Side-chain substitutions in a minibinder against a UBP-type domain

Our target is a bacterial UBP-type domain-containing protein, or possibly one domain of it.

Target sequence: MPAPTATPQADRCQECGSTWNLRLCATCGHVGCCESQHGDARTHALASGHPVIYQMPAESGFIWCYAERRYVG

Starting minibinder, 86 residues: DERRAQRNLRRILRRLRRLRRRVTDRRVRRIASRAIRVVKKLAGGDFSARNAKQAYRYYERASKHDSKAAKRLRRLLDRVQRIVAN

A model of the two together, with the target as the first chain:
């Protein structure tokens, strides 16, 4: 059962503008790129204390926790 | 950018194949063989949640072994996770 997610704040990485392989912060809706790009989603998670992200599109994506370093859904 | 991620995954795939050829421990070699199959799908662009989670499971299995080969396998699969999960 998918958990509720925050509404995405952008359609691309808010820091670098990437449109590929994006992560959605489950808490606040920050959209950031993966670590193989600029790692903006991880940087946001560390700065904000929001450790859980969805692979976009969130409807079919995995759920990852940076704090636990594992899939949580 | 997608091209860079796919190039990195293809490089990791090549290293996984080289490692598998050298591994003598049958359990570690079996993990490497299975990891190669899923990393091939990821390198082809199939970043489905199922493939990502499956690669993570092989990372976990490799982590249960203490040999030098298992540690190298674990490190390669950790790089895959950084591309796919993180």
């Amino acid at each position: 059962m998918p958990a509720p997610t925050a509404t995405p704040q952008a359609d691309r990485c808010q820091e670098c503008g990437s449109t590929w392989n994006l992560r959605l912060c489950a808490t606040c809706g920050h959209v950031g790129c993966c670590e193989s790009q600029h790692g903006d989603a991880r940087t946001h998670a560390l700065a904000s204390g929001h450790p859980v992200i969805y692979q976009m599109p969130a409807e079919s994506g995995f759920i990852w926790c940076y704090a636990e370093r594992r899939y949580v859904g | 950018d997608e091209r860079r991620a796919q190039r990195n995954l293809r490089r990791i795939l090549r290293r996984l194949r080289r490692l598998r050829r050298r591994v003598t421990d049958r359990r570690v070699r079996r993990i490497a063989s299975r990891a190669i199959r899923v990393v091939k799908k990821l390198a082809g662009g199939d970043f489905s949640a199922r493939n990502a989670k499956q690669a993570y499971r092989y990372y976990e299995r490799a982590s249960k072994h203490d040999s030098k080969a298992a540690k190298r396998l674990r490190r390669l699969l950790d790089r895959v996770q950084r591309i796919v999960a993180n």

All structures and outcomes here are computed rather than measured, with each substitution judged by how a prediction model scores the interface.

We begin with Asn86Gln, at the binder's C-terminus, and the predicted effect is positive. Both side chains lie against the target's Glu35 and Trp64, with backbone hydrogen bonds to Glu35 and Tyr66. Glutamine gives up an additional hydrogen bond to Glu35 but, being one methylene longer, also packs against Tyr66. That reach may explain the gain, although contacts shift elsewhere too. This design becomes the parent, the best so far, on which we build until something beats it.

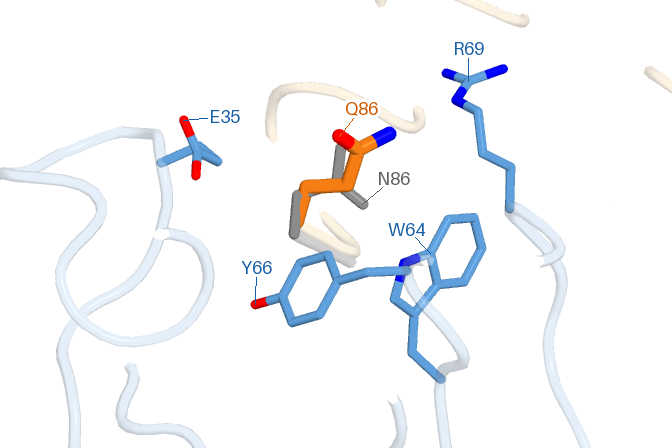
Asn86Gln, with the old side chain in gray, the new one in orange, and target residues Glu35, Trp64, Tyr66 and Arg69 in blue. Only one of the repeated predictions is pictured each time, with dashes for its possible hydrogen bonds; some don't hold up in repeat predictions, and the text doesn't count them.

The next round combines Asp1His, Phe47Val and Val84His, and the result is far inferior by the score. In the parent, Asp1 only grazes the target, loop residue Phe47 rests on the target's Trp20, and the backbone of Val84 bonds to the target's Arg23. The model cannot place the variant reliably, so we cannot say which contact suffers, and we keep the parent.

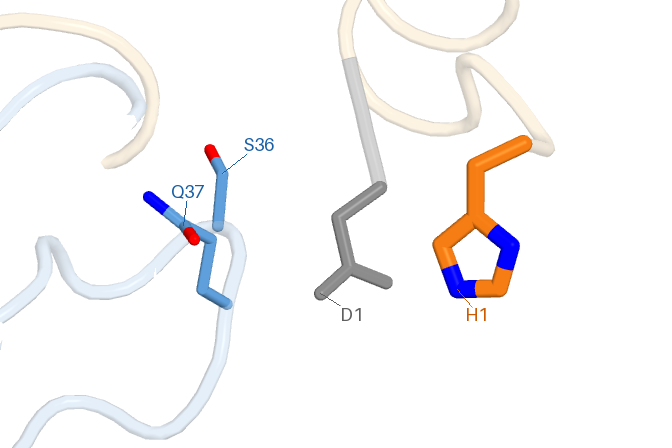
Asp1His, overlaid on the parent's pose, near target residues Ser36 and Gln37.

Arg82Tyr, in the binder's fourth helix, is predicted to boost binding. The arginine holds its positive charge close to another, the target's Arg69. Tyrosine is neutral, and it both packs against the target's Glu35 and forms a hydrogen bond with it. We have probably traded a repulsion for a useful contact, and Tyr82 is carried forward.

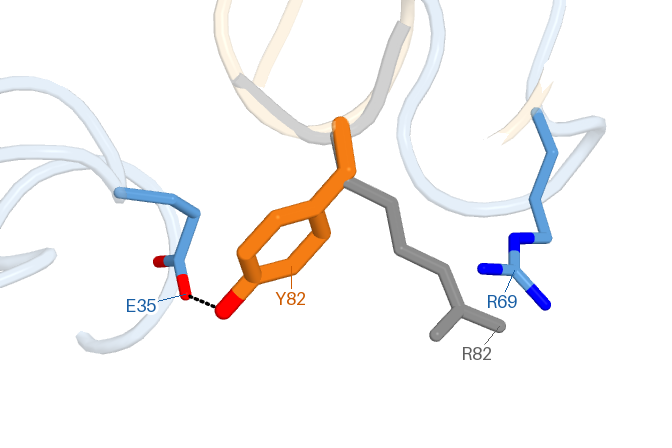
Arg82Tyr beside target residues Glu35 and Arg69.

With Arg4Lys, Phe47Ala and Gln86Ile together, we expect a much weaker binder. Arg4 is peripheral in the parent, but alanine at 47 removes the ring that meets the target's Trp20, and isoleucine at 86 puts a branched side chain where glutamine fits against the target's Glu35, Trp64 and Tyr66. Either could matter, but there is no dependable structure to consult. The parent stays.

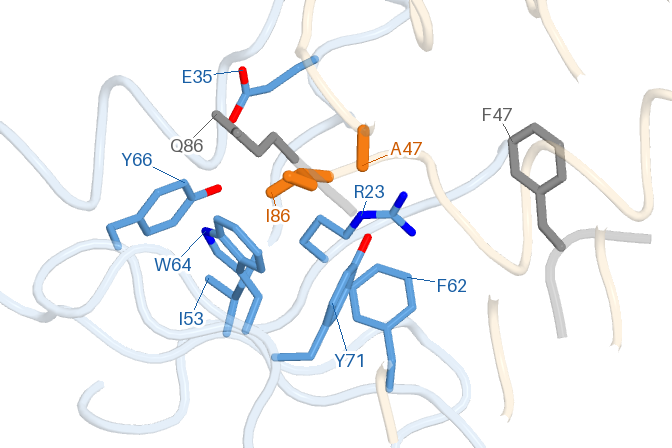
Gln86Ile and Phe47Ala, with target residues including Glu35, Phe62, Trp64 and Tyr66.

Now take Ala49Glu, in the third helix, whose predicted effect is strongly negative. Alanine sits against the target's Gly61 and Phe62. Glutamate still touches both, but the binder's Lys53 loses its own contact with Phe62. A longer, charged side chain seems to suit this close-fitting spot poorly and may disturb its neighbor one helical turn away.

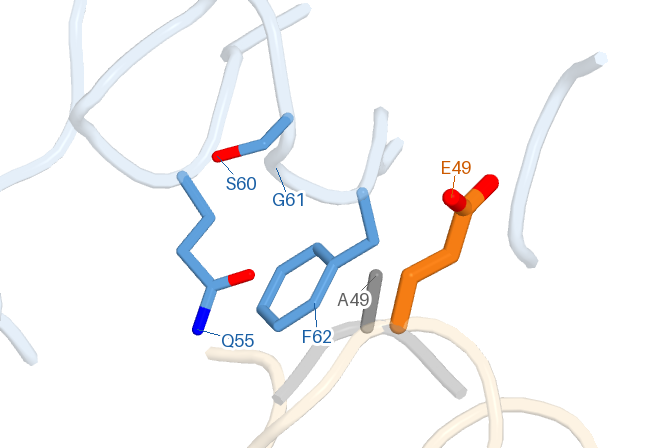
Ala49Glu with target residues Gln55, Ser60, Gly61 and Phe62.

In the first helix, Glu2Phe is predicted to be very harmful. Glutamate lies against the target's Trp20, and so does phenylalanine. You might expect two aromatic rings to make good partners, and the contacts do not explain why this pairing fares so badly. We retain the glutamate.

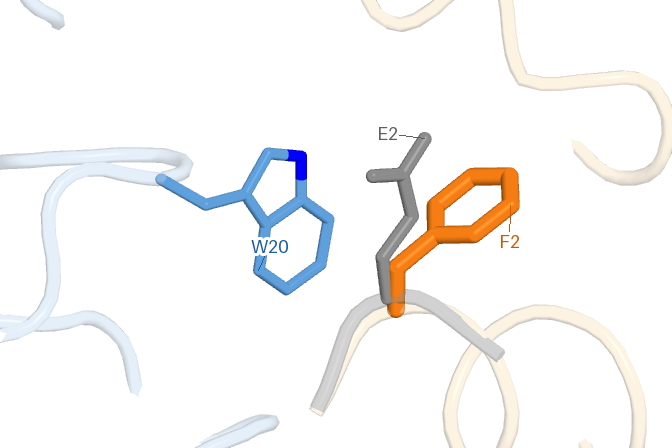
Glu2Phe next to the target's Trp20.

Back in the third helix, Ala52Ile is predicted to diminish binding sharply. The parent's methyl group tucks against the target's Phe62 and Tyr71, whereas with isoleucine the model finds no convincing arrangement of the two proteins. The likely problem is space: a hydrophobic surface rewards a larger side chain only if there is room for it.

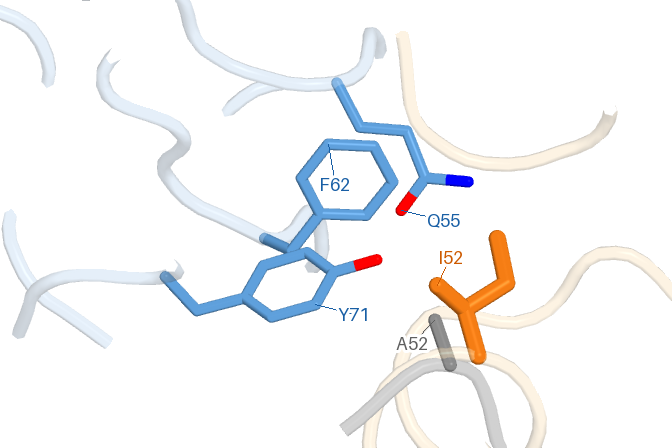
Ala52Ile with target residues Gln55, Phe62 and Tyr71.

Ala49Tyr comes next, and by the score it is far inferior to the parent. Alanine's fit against the target's Gly61 and Phe62 gives way to a complex too uncertain to interpret. An acidic and an aromatic replacement have now both fared badly here, which points to their shared property, greater size.

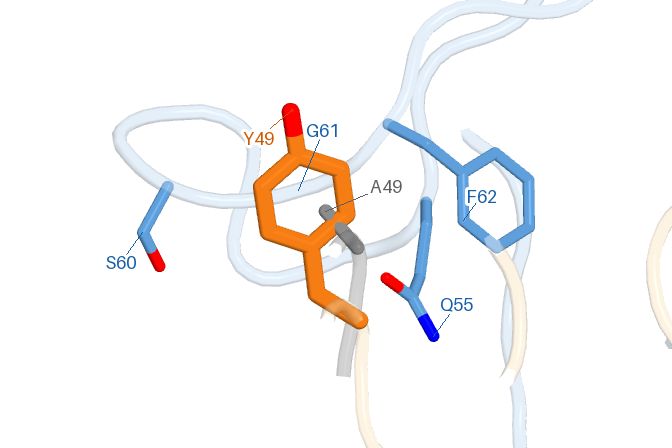
Ala49Tyr with target residues Gln55, Ser60, Gly61 and Phe62.

Pairing Phe47Leu with Gln81Ile gives what we expect to be a stronger binder. Leucine keeps the loop's backbone hydrogen bond to the target's Gln55, though in this structure it lacks phenylalanine's contact with Trp20. In the fourth helix, position 81 exchanges a hydrogen bond to the target's Tyr71 for packing against Trp64. A nonpolar side chain on that indole ring is a plausible benefit, but we cannot divide the credit. Both substitutions enter the parent.

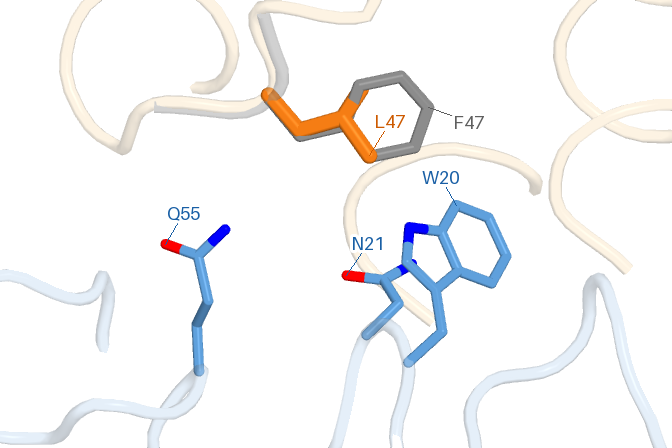
Phe47Leu near target residues Trp20, Asn21 and Gln55.

For Glu2Arg with Tyr56Thr, the predicted effect is strongly negative. The parent's Tyr56, on the third helix, lies across the target's Trp64, Arg70 and Tyr71 and hydrogen bonds to the backbone of Arg69. Threonine is probably too short to do the same, while arginine at position 2 reverses the charge beside the target's Trp20. The variant's placement is uncertain, and either change could be responsible.

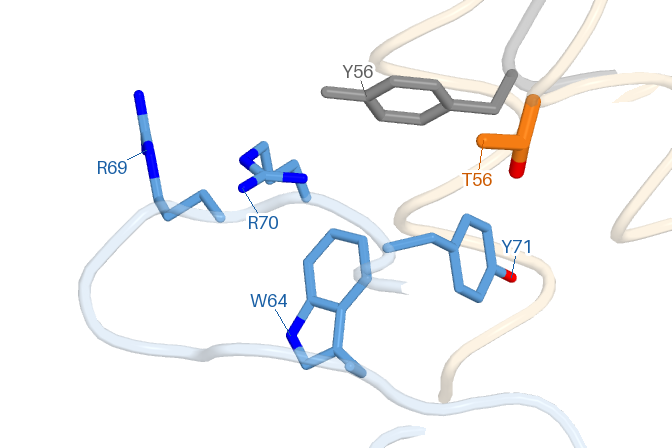
Tyr56Thr with target residues Trp64, Arg69, Arg70 and Tyr71.

The following round brings Asp1Gly, Arg15Glu and Ile81Val, a set predicted to be helpful. Asp1 has a backbone hydrogen bond to the target's Ser36, whereas glycine only brushes that region, and the binder's Ile83 loses its bond to Ser36 too. Position 15 has no consistent target contact before or after, and valine preserves isoleucine's packing on the target's Trp64. These contacts offer no clear reason for the gain. All three substitutions are carried forward.

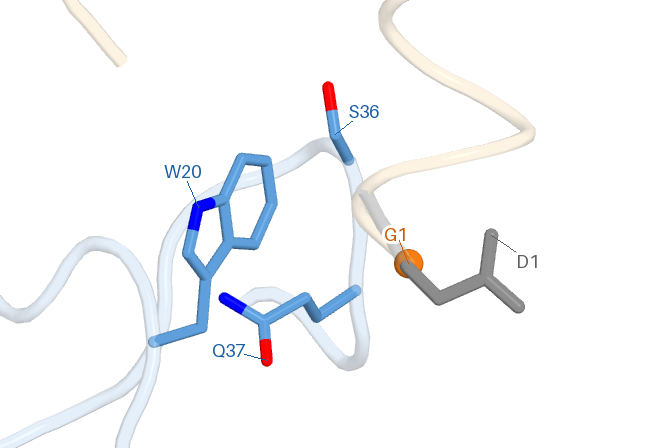
Asp1Gly near target residues Trp20, Ser36 and Gln37.

Glu2Lys, on its own, is expected to make a weaker binder. Lysine lies against the target's Trp20 as glutamate does, so no lost contact accounts for this. Since phenylalanine also keeps that contact and falls behind, the negative charge may matter, though we see no salt bridge to support the idea.

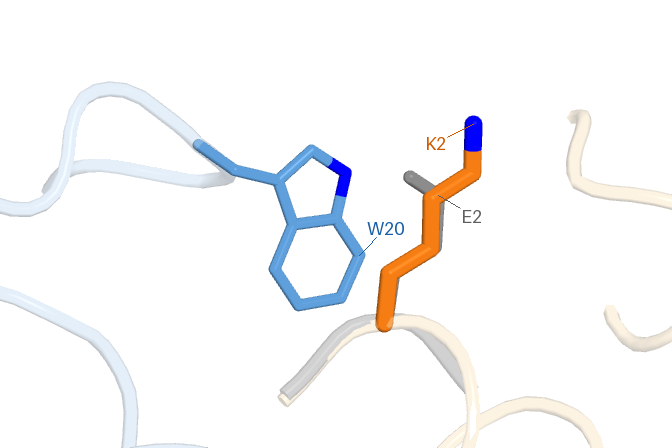
Glu2Lys next to the target's Trp20.

Lys53Ala, in the third helix, is predicted to diminish binding greatly. In the parent, lysine packs against the target's Phe62 and Tyr71, and with alanine no trustworthy complex emerges. Remember that lysine carries four methylene groups beneath its charge. They can cover aromatic rings that a lone methyl probably cannot reach.

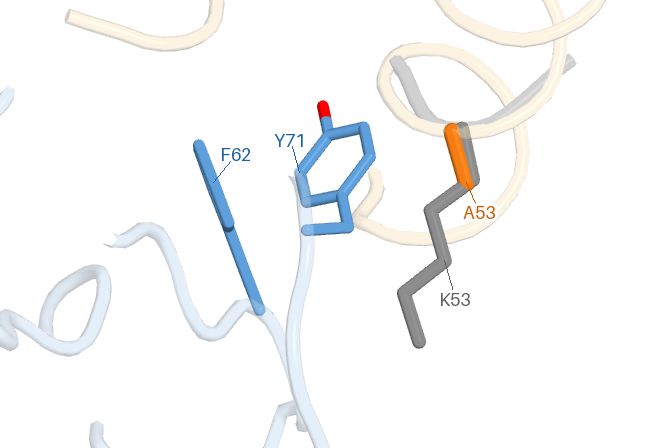
Lys53Ala with target residues Phe62 and Tyr71.

Turning to Tyr82Gln, we get a design that is inferior by the score. Tyrosine's hydrogen bond and packing with the target's Glu35 are replaced by glancing contact with Glu35 and Arg69. New hydrogen bonds appear at the binder's Ala52, Ile83 and Gln86, but apparently do not compensate. Glutamine is also neutral, so tyrosine seems to offer more than the removal of a positive charge.

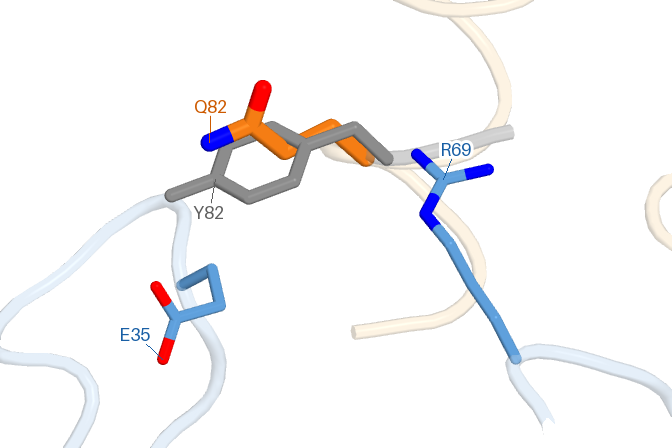
Tyr82Gln beside target residues Glu35 and Arg69.

The model rates Tyr56Val as very harmful. Valine has neither the ring that spans the target's Trp64, Arg70 and Tyr71 nor a hydroxyl to offer the backbone of Arg69, and the variant has no well-defined docking position. Because this substitution comes alone, we now have direct support from the predictions for keeping Tyr56.

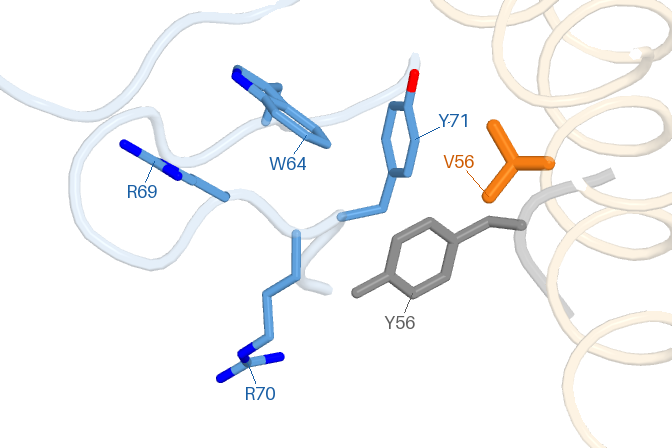
Tyr56Val with target residues Trp64, Arg69, Arg70 and Tyr71.

Together, Glu2Asp, Leu47Tyr and Ala85Gln are expected to give a far weaker binder. In the current parent, Glu2 and Leu47 both touch the target's Trp20, while Ala85 nestles against its Trp64 and Tyr71 and makes a backbone hydrogen bond to Arg23. Glutamine might crowd that site, but with three changes and no reliable structure, this remains a guess.

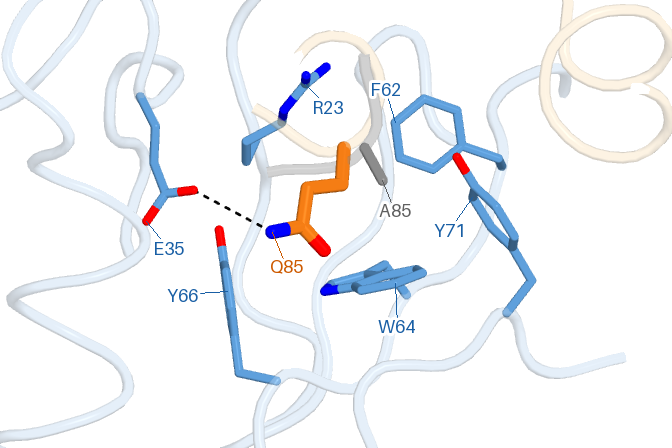
Ala85Gln among target residues including Arg23, Trp64 and Tyr71.

Then come Glu2Val and Tyr82His, with a large negative predicted effect. Valine removes the acidic group beside the target's Trp20, and histidine may be too short to reproduce tyrosine's hydrogen bond to the target's Glu35. The model leaves the new contacts unresolved, and both positions are sensitive when changed alone, so we cannot single out either.

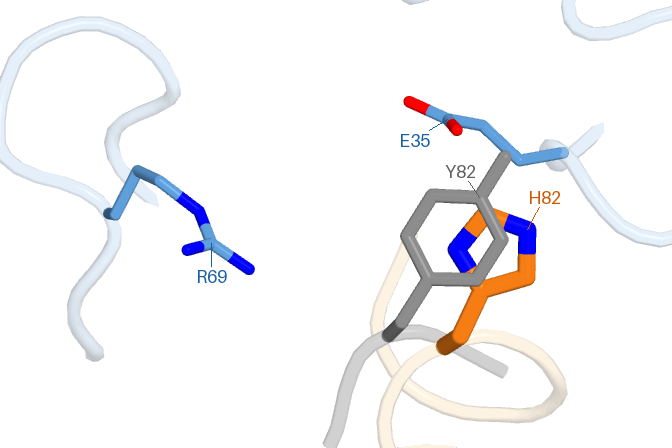
Tyr82His beside target residues Glu35 and Arg69.

Gly1Met with Tyr82Lys is predicted to diminish binding substantially. Methionine gains packing on the target's Gln37. Lysine still lies against the target's Glu35 and adds a backbone bond to Ser36, but it loses the hydrogen bond to Glu35. Other backbone bonds form, while the binder's Ala49, Lys53 and Tyr56 lose contact with the target's Gly61, Phe62 and Arg70, respectively. The pair may therefore unseat the third helix, and the parent stands.

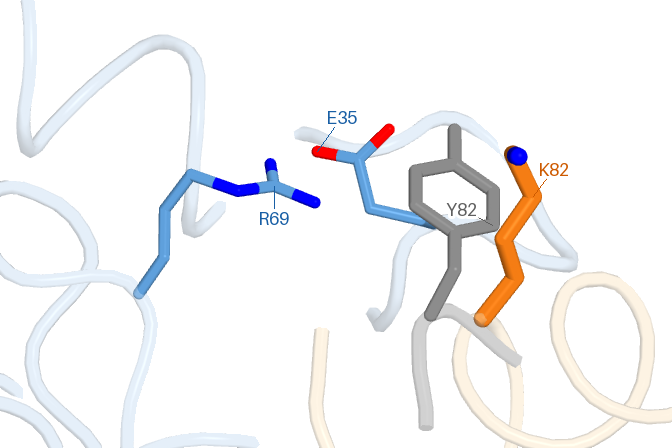
Tyr82Lys beside target residues Glu35 and Arg69.

That parent is our best design overall, far superior to the start by the score and modelled with a confident interface. It carries Asp1Gly, Arg15Glu, Phe47Leu, Gln81Val, Arg82Tyr and Asn86Gln.

Final sequence: GERRAQRNLRRILRELRRLRRRVTDRRVRRIASRAIRVVKKLAGGDLSARNAKQAYRYYERASKHDSKAAKRLRRLLDRVVYIVAQ

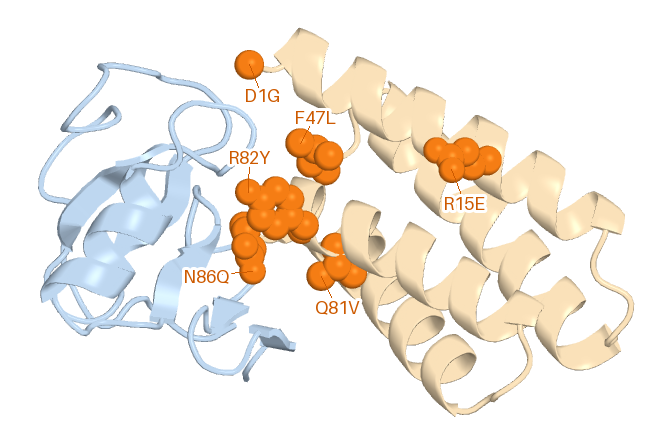
The final complex, with the target in pale blue, the binder in pale orange, and side chains that differ from the start as orange spheres.

So what does this target want? The predictions favor a binder that covers the target's aromatic Phe62, Trp64 and Tyr71 with its third and fourth helices. On the third helix, that means small alanines at 49 and 52, the long chain of Lys53, and the ring and hydroxyl of Tyr56. Toward the C-terminus, they favor Tyr82 against the target's Glu35 and Gln86 reaching its Tyr66. The best design also has compact nonpolar residues at 81 and 85 and leucine at 47, although these positions change only in combinations. Backbone hydrogen bonds to the target's Arg23 and Gln55, and a salt bridge from the binder's Asp78 to the target's Arg69, accompany that packing.

At binder position 2, beside the target's Trp20, the predictions prefer glutamate to phenylalanine or lysine. They argue against enlarging 49 or 52, shortening 53 or 56, and putting arginine or glutamine in place of Tyr82.